# Shaping a nanobody against a bacterial thioredoxin-like fold

The target is a bacterial protein containing a thioredoxin-like fold domain. The binding site spans one face of a helix and the neighbouring strand.

Target sequence: MKIQIVSPEKDAVFQTVLRSVLLAIHELQIDATVDEITKLEEVTGFPVTTYPAVYIDSKLQCEGHSLTLTDAKHFIRKALQMKNGDQNE

Starting nanobody: QVKLEESGGGLVQAGRSLRLSCAASEHLSSLGVMGWFRQAPGKERESVAVILRNPRAVSYADSVKGRFTISRDNAKKTLYLQMNSLKPEDTAVYYCAADYDFDFDYDSWGQGTQVTVSS

In silico complex, binder last:
């Protein structure tokens, strides 16, 4: 699983999102790499206009606000279900 | 409090590789979060790579993704940073840090190891 956090700035909201995602990966005990997309030339390659934006396996999950641990777990579980075709939650 | 000691820094030409090591005084399973940080002269310290107690949870700064790899060896109580395709912009003092909990308030820091990348 690849998770991308897209933001032109590493502000406090970005840091909160990063921590929530890392903790969600840890608590769900899954294999995932988190990429911080912060270089302007890379950020503009994404279609979003509000930040931070969270992509899981190239699919946009949310943008423009902070992310709680509960929400991060929710998005990761949904991504796992779509990959496996399993509806266990 | 866990003791952390970095090694493996040095002077290296751009395009070359270095491997940093961070020896811990405790089993790595007692630490919630570990990471590599760096500070260039006149700049704030920045996160480079982070790894949680579950070694599957890793993050990389954009400036190092695809070039640097964080890993750990629990048997050797050692955290690693493999640094490939080094650039002059990677020149900094590199620090190992650890947090017993998952609050990302790193409680323990090493003294740092200098990495200098020449053109």
């Amino acid at each position: 699983m690849k998770i991308q956090i897209v933001s032109p700035e590493k502000d406090a909201v970005f840091q909160t999102v990063l921590r929530s995602v890392l903790l969600a990966i840890h608590e769900l005990q899954i294999d995932a790499t988190v990429d911080e997309i912060t270089k302007l030339e890379e950020v503009t390659g994404f279609p979003v206009t509000t930040y931070p934006a969270v992509y899981i396996d190239s699919k946009l999950q949310c943008e423009g606000h902070s992310l709680t641990l509960t929400d991060a777990k929710h998005f990761i579980r949904k991504a796992l279900q779509m990959k496996n075709g399993d509806q266990n939650e | 409090q866990v003791k952390l000691e970095e090694s493996g820094g040095g002077l290296v030409q751009a395009g070359r590789s270095l491997r940093l090591s961070c020896a811990a005084s405790e089993h790595l399973s007692s630490l919630g979060v570990m990471g590599w940080f760096r500070q260039a002269p006149g700049k704030e310290r920045e996160s480079v790579a982070v790894i949680l107690r579950n070694p599957r949870a890793v993050s990389y700064a954009d400036s190092v993704k695809g070039r640097f790899t964080i890993s750990r060896d629990n048997a050797k109580k050692t955290l690693y940073l493999q640094m490939n395709s080094l650039k002059p912009e990677d020149t900094a003092v590199y620090y190992c840090a650890a947090d017993y909990d998952f609050d990302f308030d790193y409680d323990s820091w090493g003294q740092g190891t200098q990495v200098t990348v020449s053109s």

Every structure and binding effect here is computed, not measured. Numbering runs sequentially along each chain rather than by an antibody scheme.

The nanobody's CDR2 and adjoining framework lie along the target's strand, while CDR2 and CDR3 share the helix. Each step modifies the reference, meaning the best design so far.

## 1. Positions 56 and 58

Binder R56 touches target I30 and forms a salt bridge with D31; binder V58 touches T33 and pairs backbones with V34. Do R to N at position 56 and V to A at position 58 help, hurt or do neither?

They are predicted to hurt, leaving no reliable pose. Lost charge or reduced packing could be responsible.

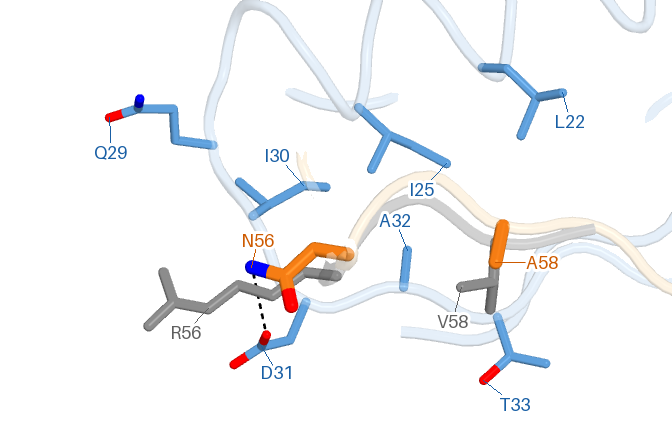
R to N at 56 and V to A at 58 near target I30, D31 and T33, with old side chains gray, new ones orange and target residues blue. Throughout, dashed lines are the polar contacts of just the one model drawn; the text counts only contacts that most of the models share.

## 2. Position 54

Binder N54 rests against target H26. Is there a penalty for N to V at position 54?

Yes, a large predicted one, with no dependable pose. A branched, nonpolar side chain may suit this helix end poorly.

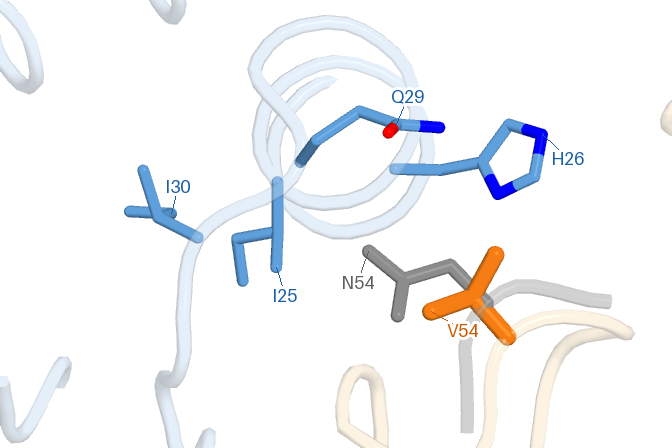
N to V at 54 near target H26 and Q29.

## 3. Position 54

Does N to Q at position 54 undermine the reference, whose asparagine meets target H26?

Yes, predicted binding falls and the pose is uncertain. Glutamine keeps the amide but adds a carbon, so reach probably matters alongside polarity.

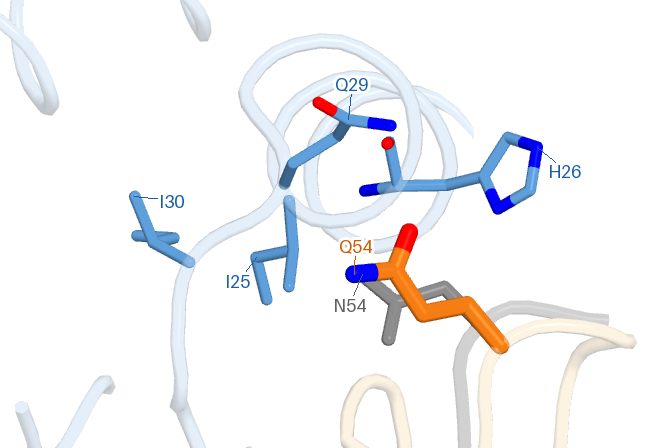
N to Q at 54 near target I25 and H26.

## 4. Position 103

Binder D103, in CDR3, has no steady target contact. After D to S at position 103, how well does the nanobody bind?

Much better, by prediction, and this becomes the reference. Serine only grazes target R19. Binder N54 gains a hydrogen bond from its backbone to H26, while binder S59 loses one to E36. These contacts do not readily explain so large a gain.

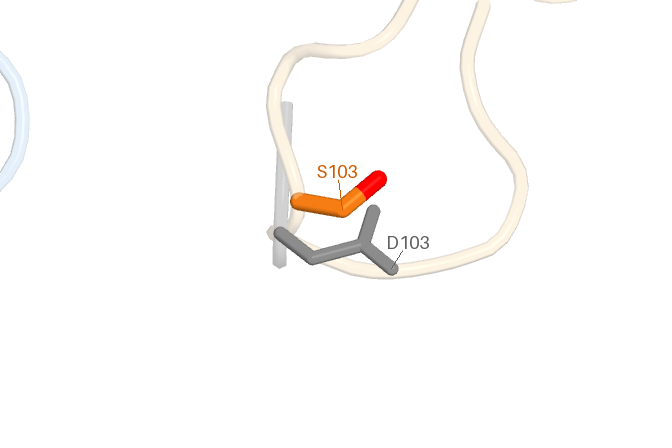
D to S at 103, with no target residue close enough to draw.

## 5. Positions 54 and 104

Binder N54 bonds to target H26, and binder F104 covers R19, L22 and L23. What do N to H at position 54 and F to Q at position 104 do to binding?

They severely impair predicted binding, and no convincing pose emerges. Either crowding H26 or putting a polar group against the leucines could be the cause.

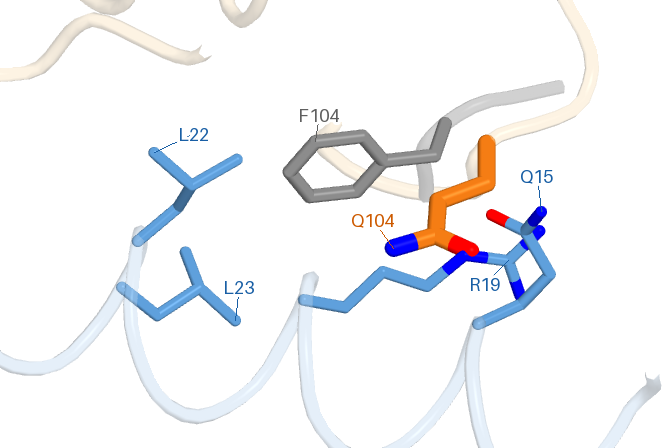
F to Q at 104, laid onto the earlier design's pose, near target R19, L22 and L23.

## 6. Position 58

Binder V58 touches target T33 and pairs backbones with V34. Is V to S at position 58 worth pursuing?

No, it is predicted to bind worse. Serine merely brushes target L22 and V34, and the pairing disappears. Valine favors an extended strand, so it probably helps position the backbone.

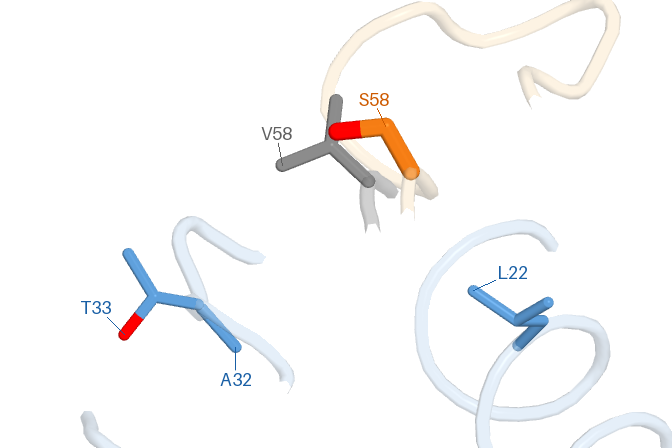
V to S at 58 near target L22, A32 and T33.

## 7. Positions 54 and 56

Binder N54 bonds to target H26; binder R56 touches I30 and D31 and pairs backbones with A32. Do N to I at position 54 and R to N at position 56 help, hurt or do neither?

They hurt predicted binding badly, with no trustworthy pose. Isoleucine may share valine's problem at 54, though the two replacements cannot be separated.

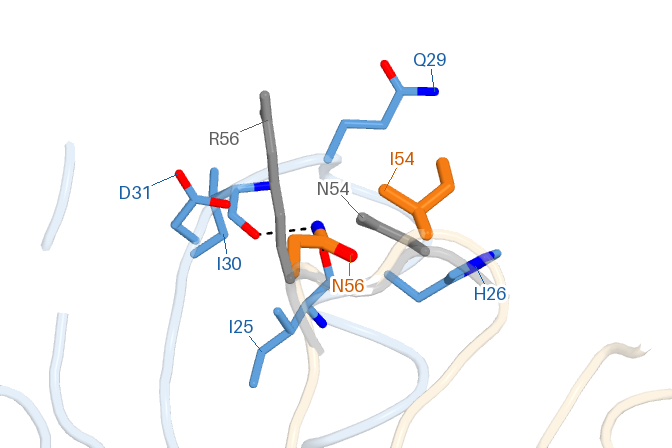
N to I at 54 and R to N at 56 near target H26, I30 and D31.

## 8. Position 59

Binder S59 sits against target L22 and V34. Does S to Y at position 59 carry a penalty?

Yes, a heavy one is predicted, and the pose is unresolved. There is probably too little room here for a ring.

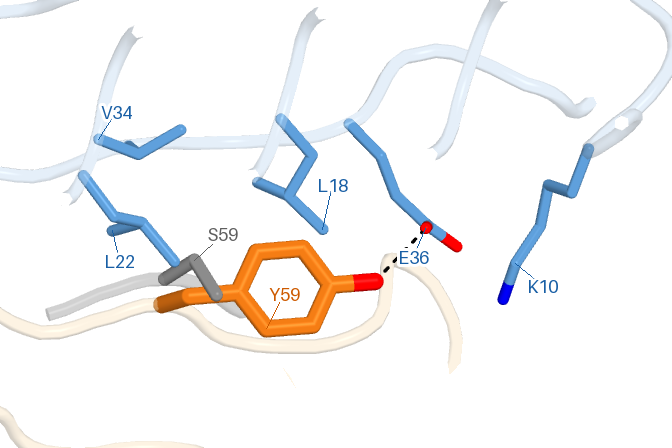
S to Y at 59 near target L18, L22, V34 and E36.

## 9. Positions 52 and 56

Binder L52 contacts target L22, L23 and H26, while binder R56 meets I30, D31 and A32. Do L to M at position 52 and R to H at position 56 undermine the reference?

No, they improve its predicted binding, and both carry forward. Methionine keeps leucine's partners. Histidine retains D31 and the A32 backbone bond but loses I30, and binder V50 now reaches L22. Flexible methionine may settle better on the helix, but neither replacement can be credited alone.

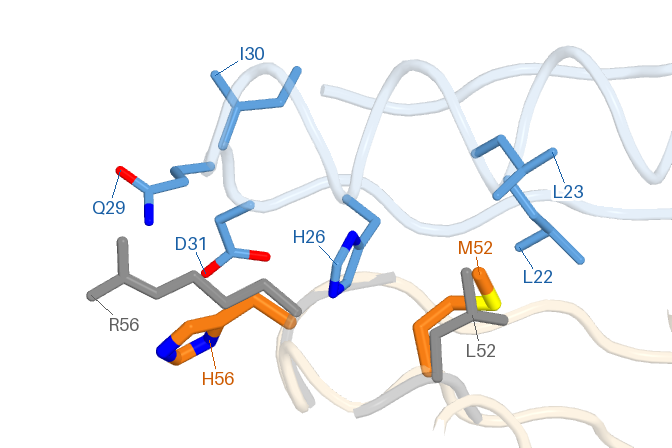
L to M at 52 and R to H at 56 near target L22, L23, H26 and D31.

## 10. Position 52

Binder M52 lies on target L22, L23 and H26. How well does the nanobody bind after M to N at position 52?

Probably far less well, with no reliable pose. A short polar amide likely covers the leucines poorly.

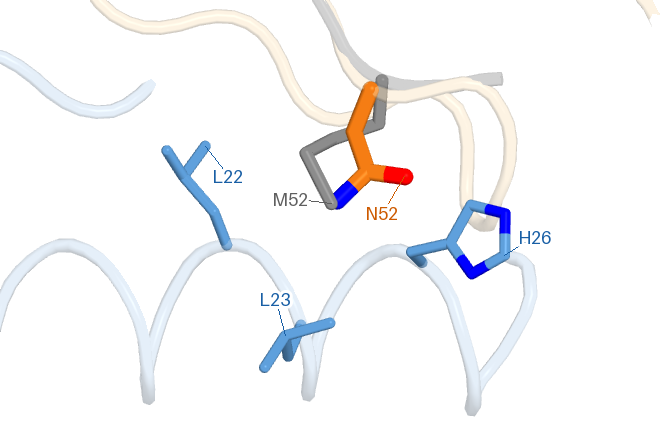
M to N at 52, laid onto the earlier design's pose, near target L22, L23 and H26.

## 11. Position 58

Binder V58 pairs backbones with target A32 and V34 and touches T33. What does V to M at position 58 do?

It sharply weakens predicted binding. Methionine keeps only the V34 bond, and binder V50 loses L22. Together with serine, this suggests that valine's compact, branched shape matters beyond being nonpolar.

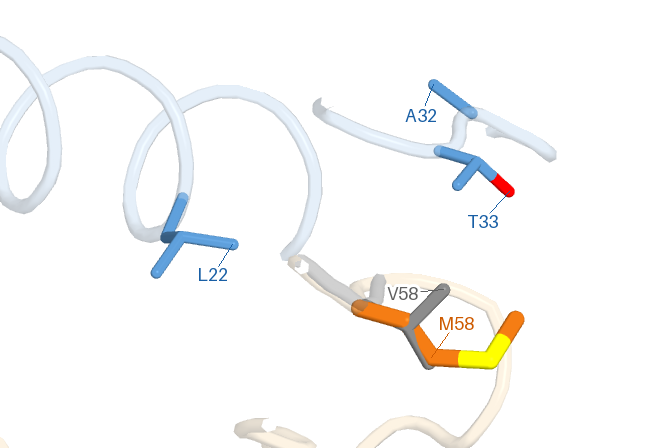
V to M at 58 near target L22, A32 and T33.

## 12. Position 55

Binder P55, in CDR2, makes no lasting target contact. Is P to G at position 55 worth pursuing?

Yes, it is predicted to bind better and becomes the reference. Glycine makes no steady contact either, but binder N54 gains a hydrogen bond to the backbone of target H26, and binder H56 gains one to D31. Removing proline's constraint probably lets both neighbours adjust.

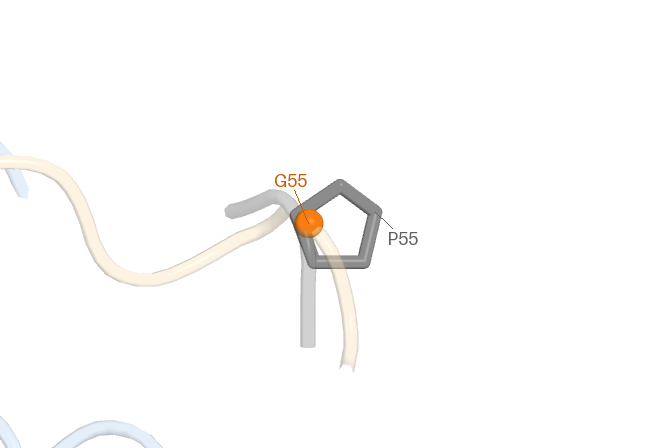
P to G at 55, with no target residue near enough to show.

## 13. Positions 53 and 104

Binder R53 skims target H26, and binder F104 covers R19, L22 and L23. Do R to L at position 53 and F to W at position 104 help, hurt or do neither?

They hurt greatly in the prediction, leaving no credible pose. Tryptophan may be too bulky, or losing arginine may disturb CDR2.

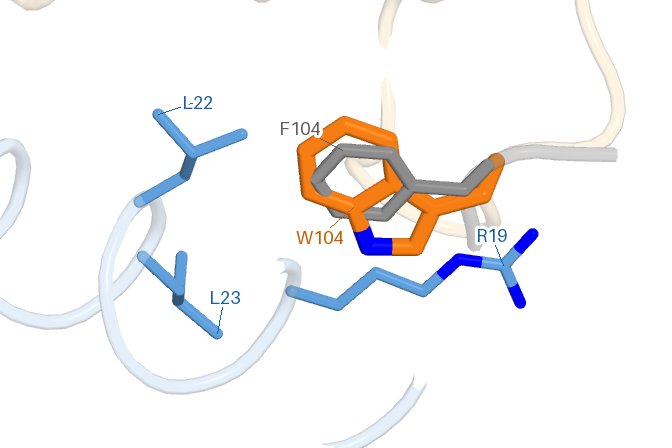
F to W at 104 near target R19, L22 and L23.

## 14. Position 59

Binder S59 touches target L22 and V34. Is there a penalty for S to M at position 59?

Yes, a large computed penalty. Methionine additionally reaches target L18 and E36, but binder V50 loses L22 and binder A57 loses H26. The extra bulk probably displaces CDR2.

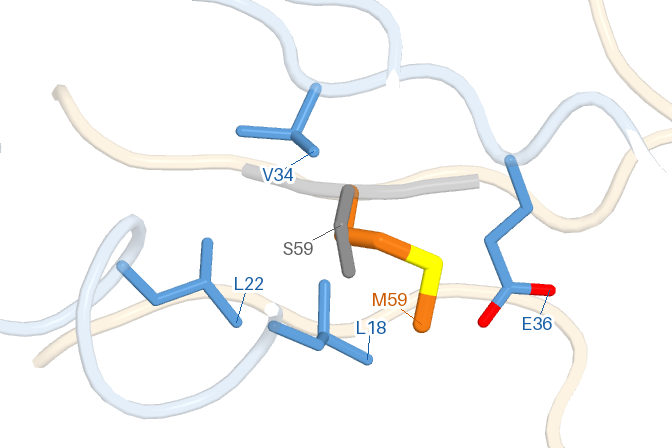
S to M at 59 near target L18, L22, V34 and E36.

## 15. Position 104

Binder F104 rests on target R19, L22 and L23. Does F to M at position 104 undermine the reference?

Yes, predicted binding drops steeply. Methionine trades target L23 for L18, and binder K65 loses I37. A flat ring seems to cover this patch better than a flexible chain.

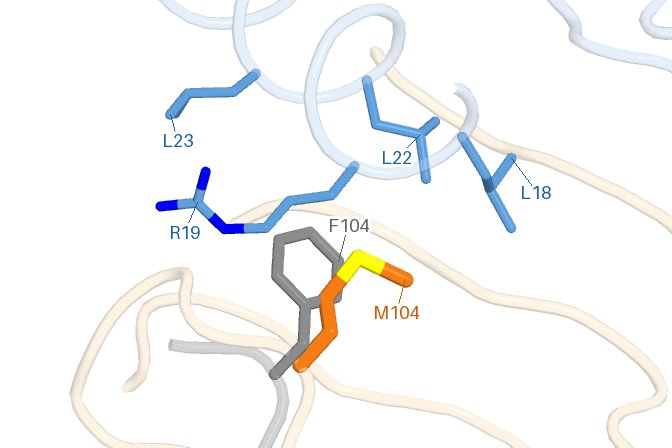
F to M at 104 near target L18, R19, L22 and L23.

## 16. Positions 52 and 57

Binder M52 contacts target L22, L23 and H26; binder A57 sits against I25 and H26. After M to I at position 52 and A to M at position 57, how well does the nanobody bind?

Probably much less well, and no pose is dependable. Either branching near the backbone at 52 or bulk at 57 could crowd the helix.

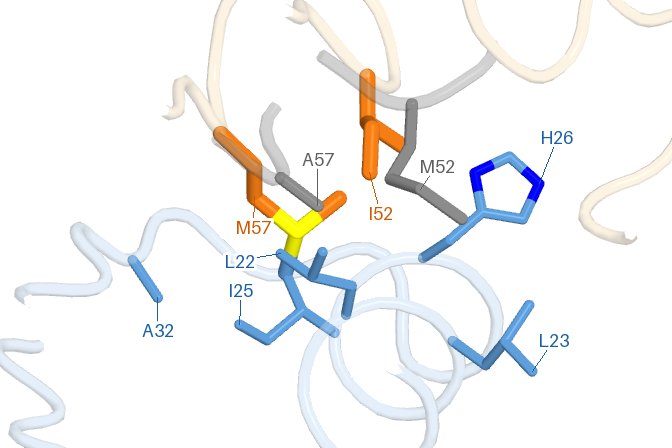
M to I at 52 and A to M at 57 near target L22, L23, I25 and H26.

## 17. Position 52

What does M to H at position 52 do, where methionine meets target L22, L23 and H26?

It strongly impairs predicted binding, leaving the pose uncertain. Like asparagine, histidine probably brings unwelcome polarity to the leucines.

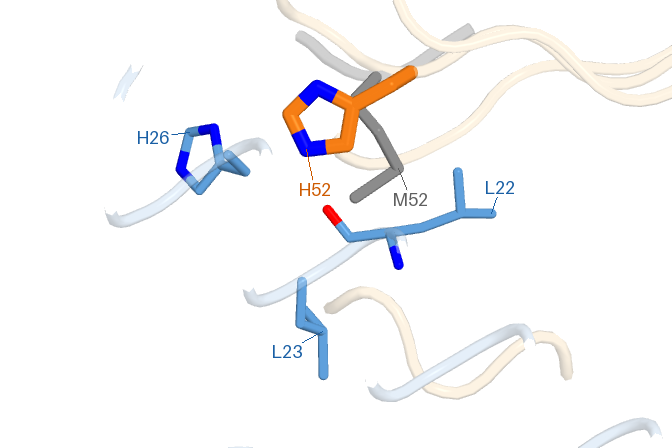
M to H at 52 near target L22, L23 and H26.

## 18. Position 59

Binder S59 nestles against target L22 and V34. Is S to V at position 59 worth pursuing?

No, it is predicted to bind far worse. Valine adds target L18 and E36, binder H56 gains Q29 and I30, and the backbone of binder F102 bonds to R19. However, binder N54 loses H26 and binder V50 loses L22. Even modest extra bulk appears to shift the interface.

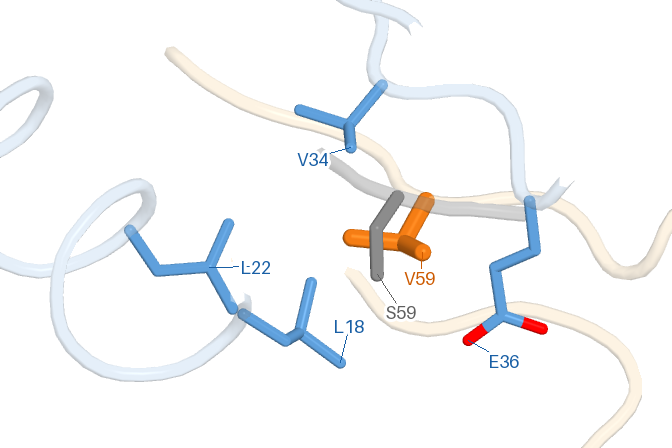
S to V at 59 near target L18, L22, V34 and E36.

## What this target wants

The best design comes from step 12 and has a confidently modelled interface: QVKLEESGGGLVQAGRSLRLSCAASEHLSSLGVMGWFRQAPGKERESVAVIMRNGHAVSYADSVKGRFTISRDNAKKTLYLQMNSLKPEDTAVYYCAADYDFSFDYDSWGQGTQVTVSS

It carries L to M at 52, P to G at 55, R to H at 56 and D to S at 103, and is predicted to bind far better than the start.

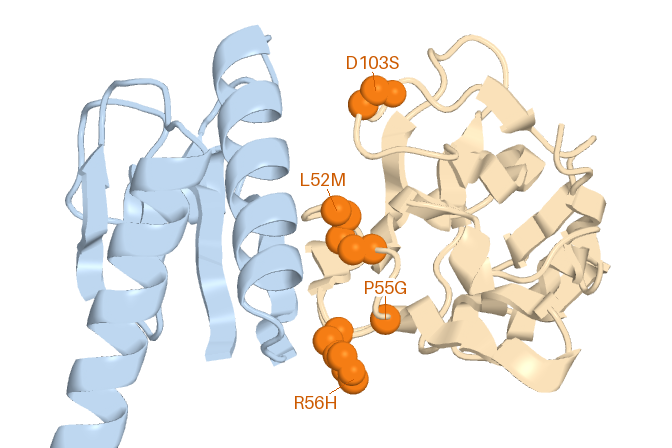
The final complex, with the target pale blue, the binder pale orange and side chains that differ from the start as orange spheres.

On the helix, the predictions favor nonpolar cover for target L22 and L23: methionine or leucine at binder position 52 and phenylalanine at 104, supported by V50 and F102. Near target H26, they favor asparagine at 54, with small A57 alongside.

Along the strand, they favor backbone pairing through binder H56, V58, Y60 and D62, with compact, branched valine at 58 and small serine at 59. Binder K65 adds a salt bridge to target E42, although these framework positions remain untested.

The predictions also favor glycine at 55 and serine at 103, despite little direct contact. They disfavor polar residues at 52, replacing N54 or F104, and enlarging position 59, even when that adds contacts.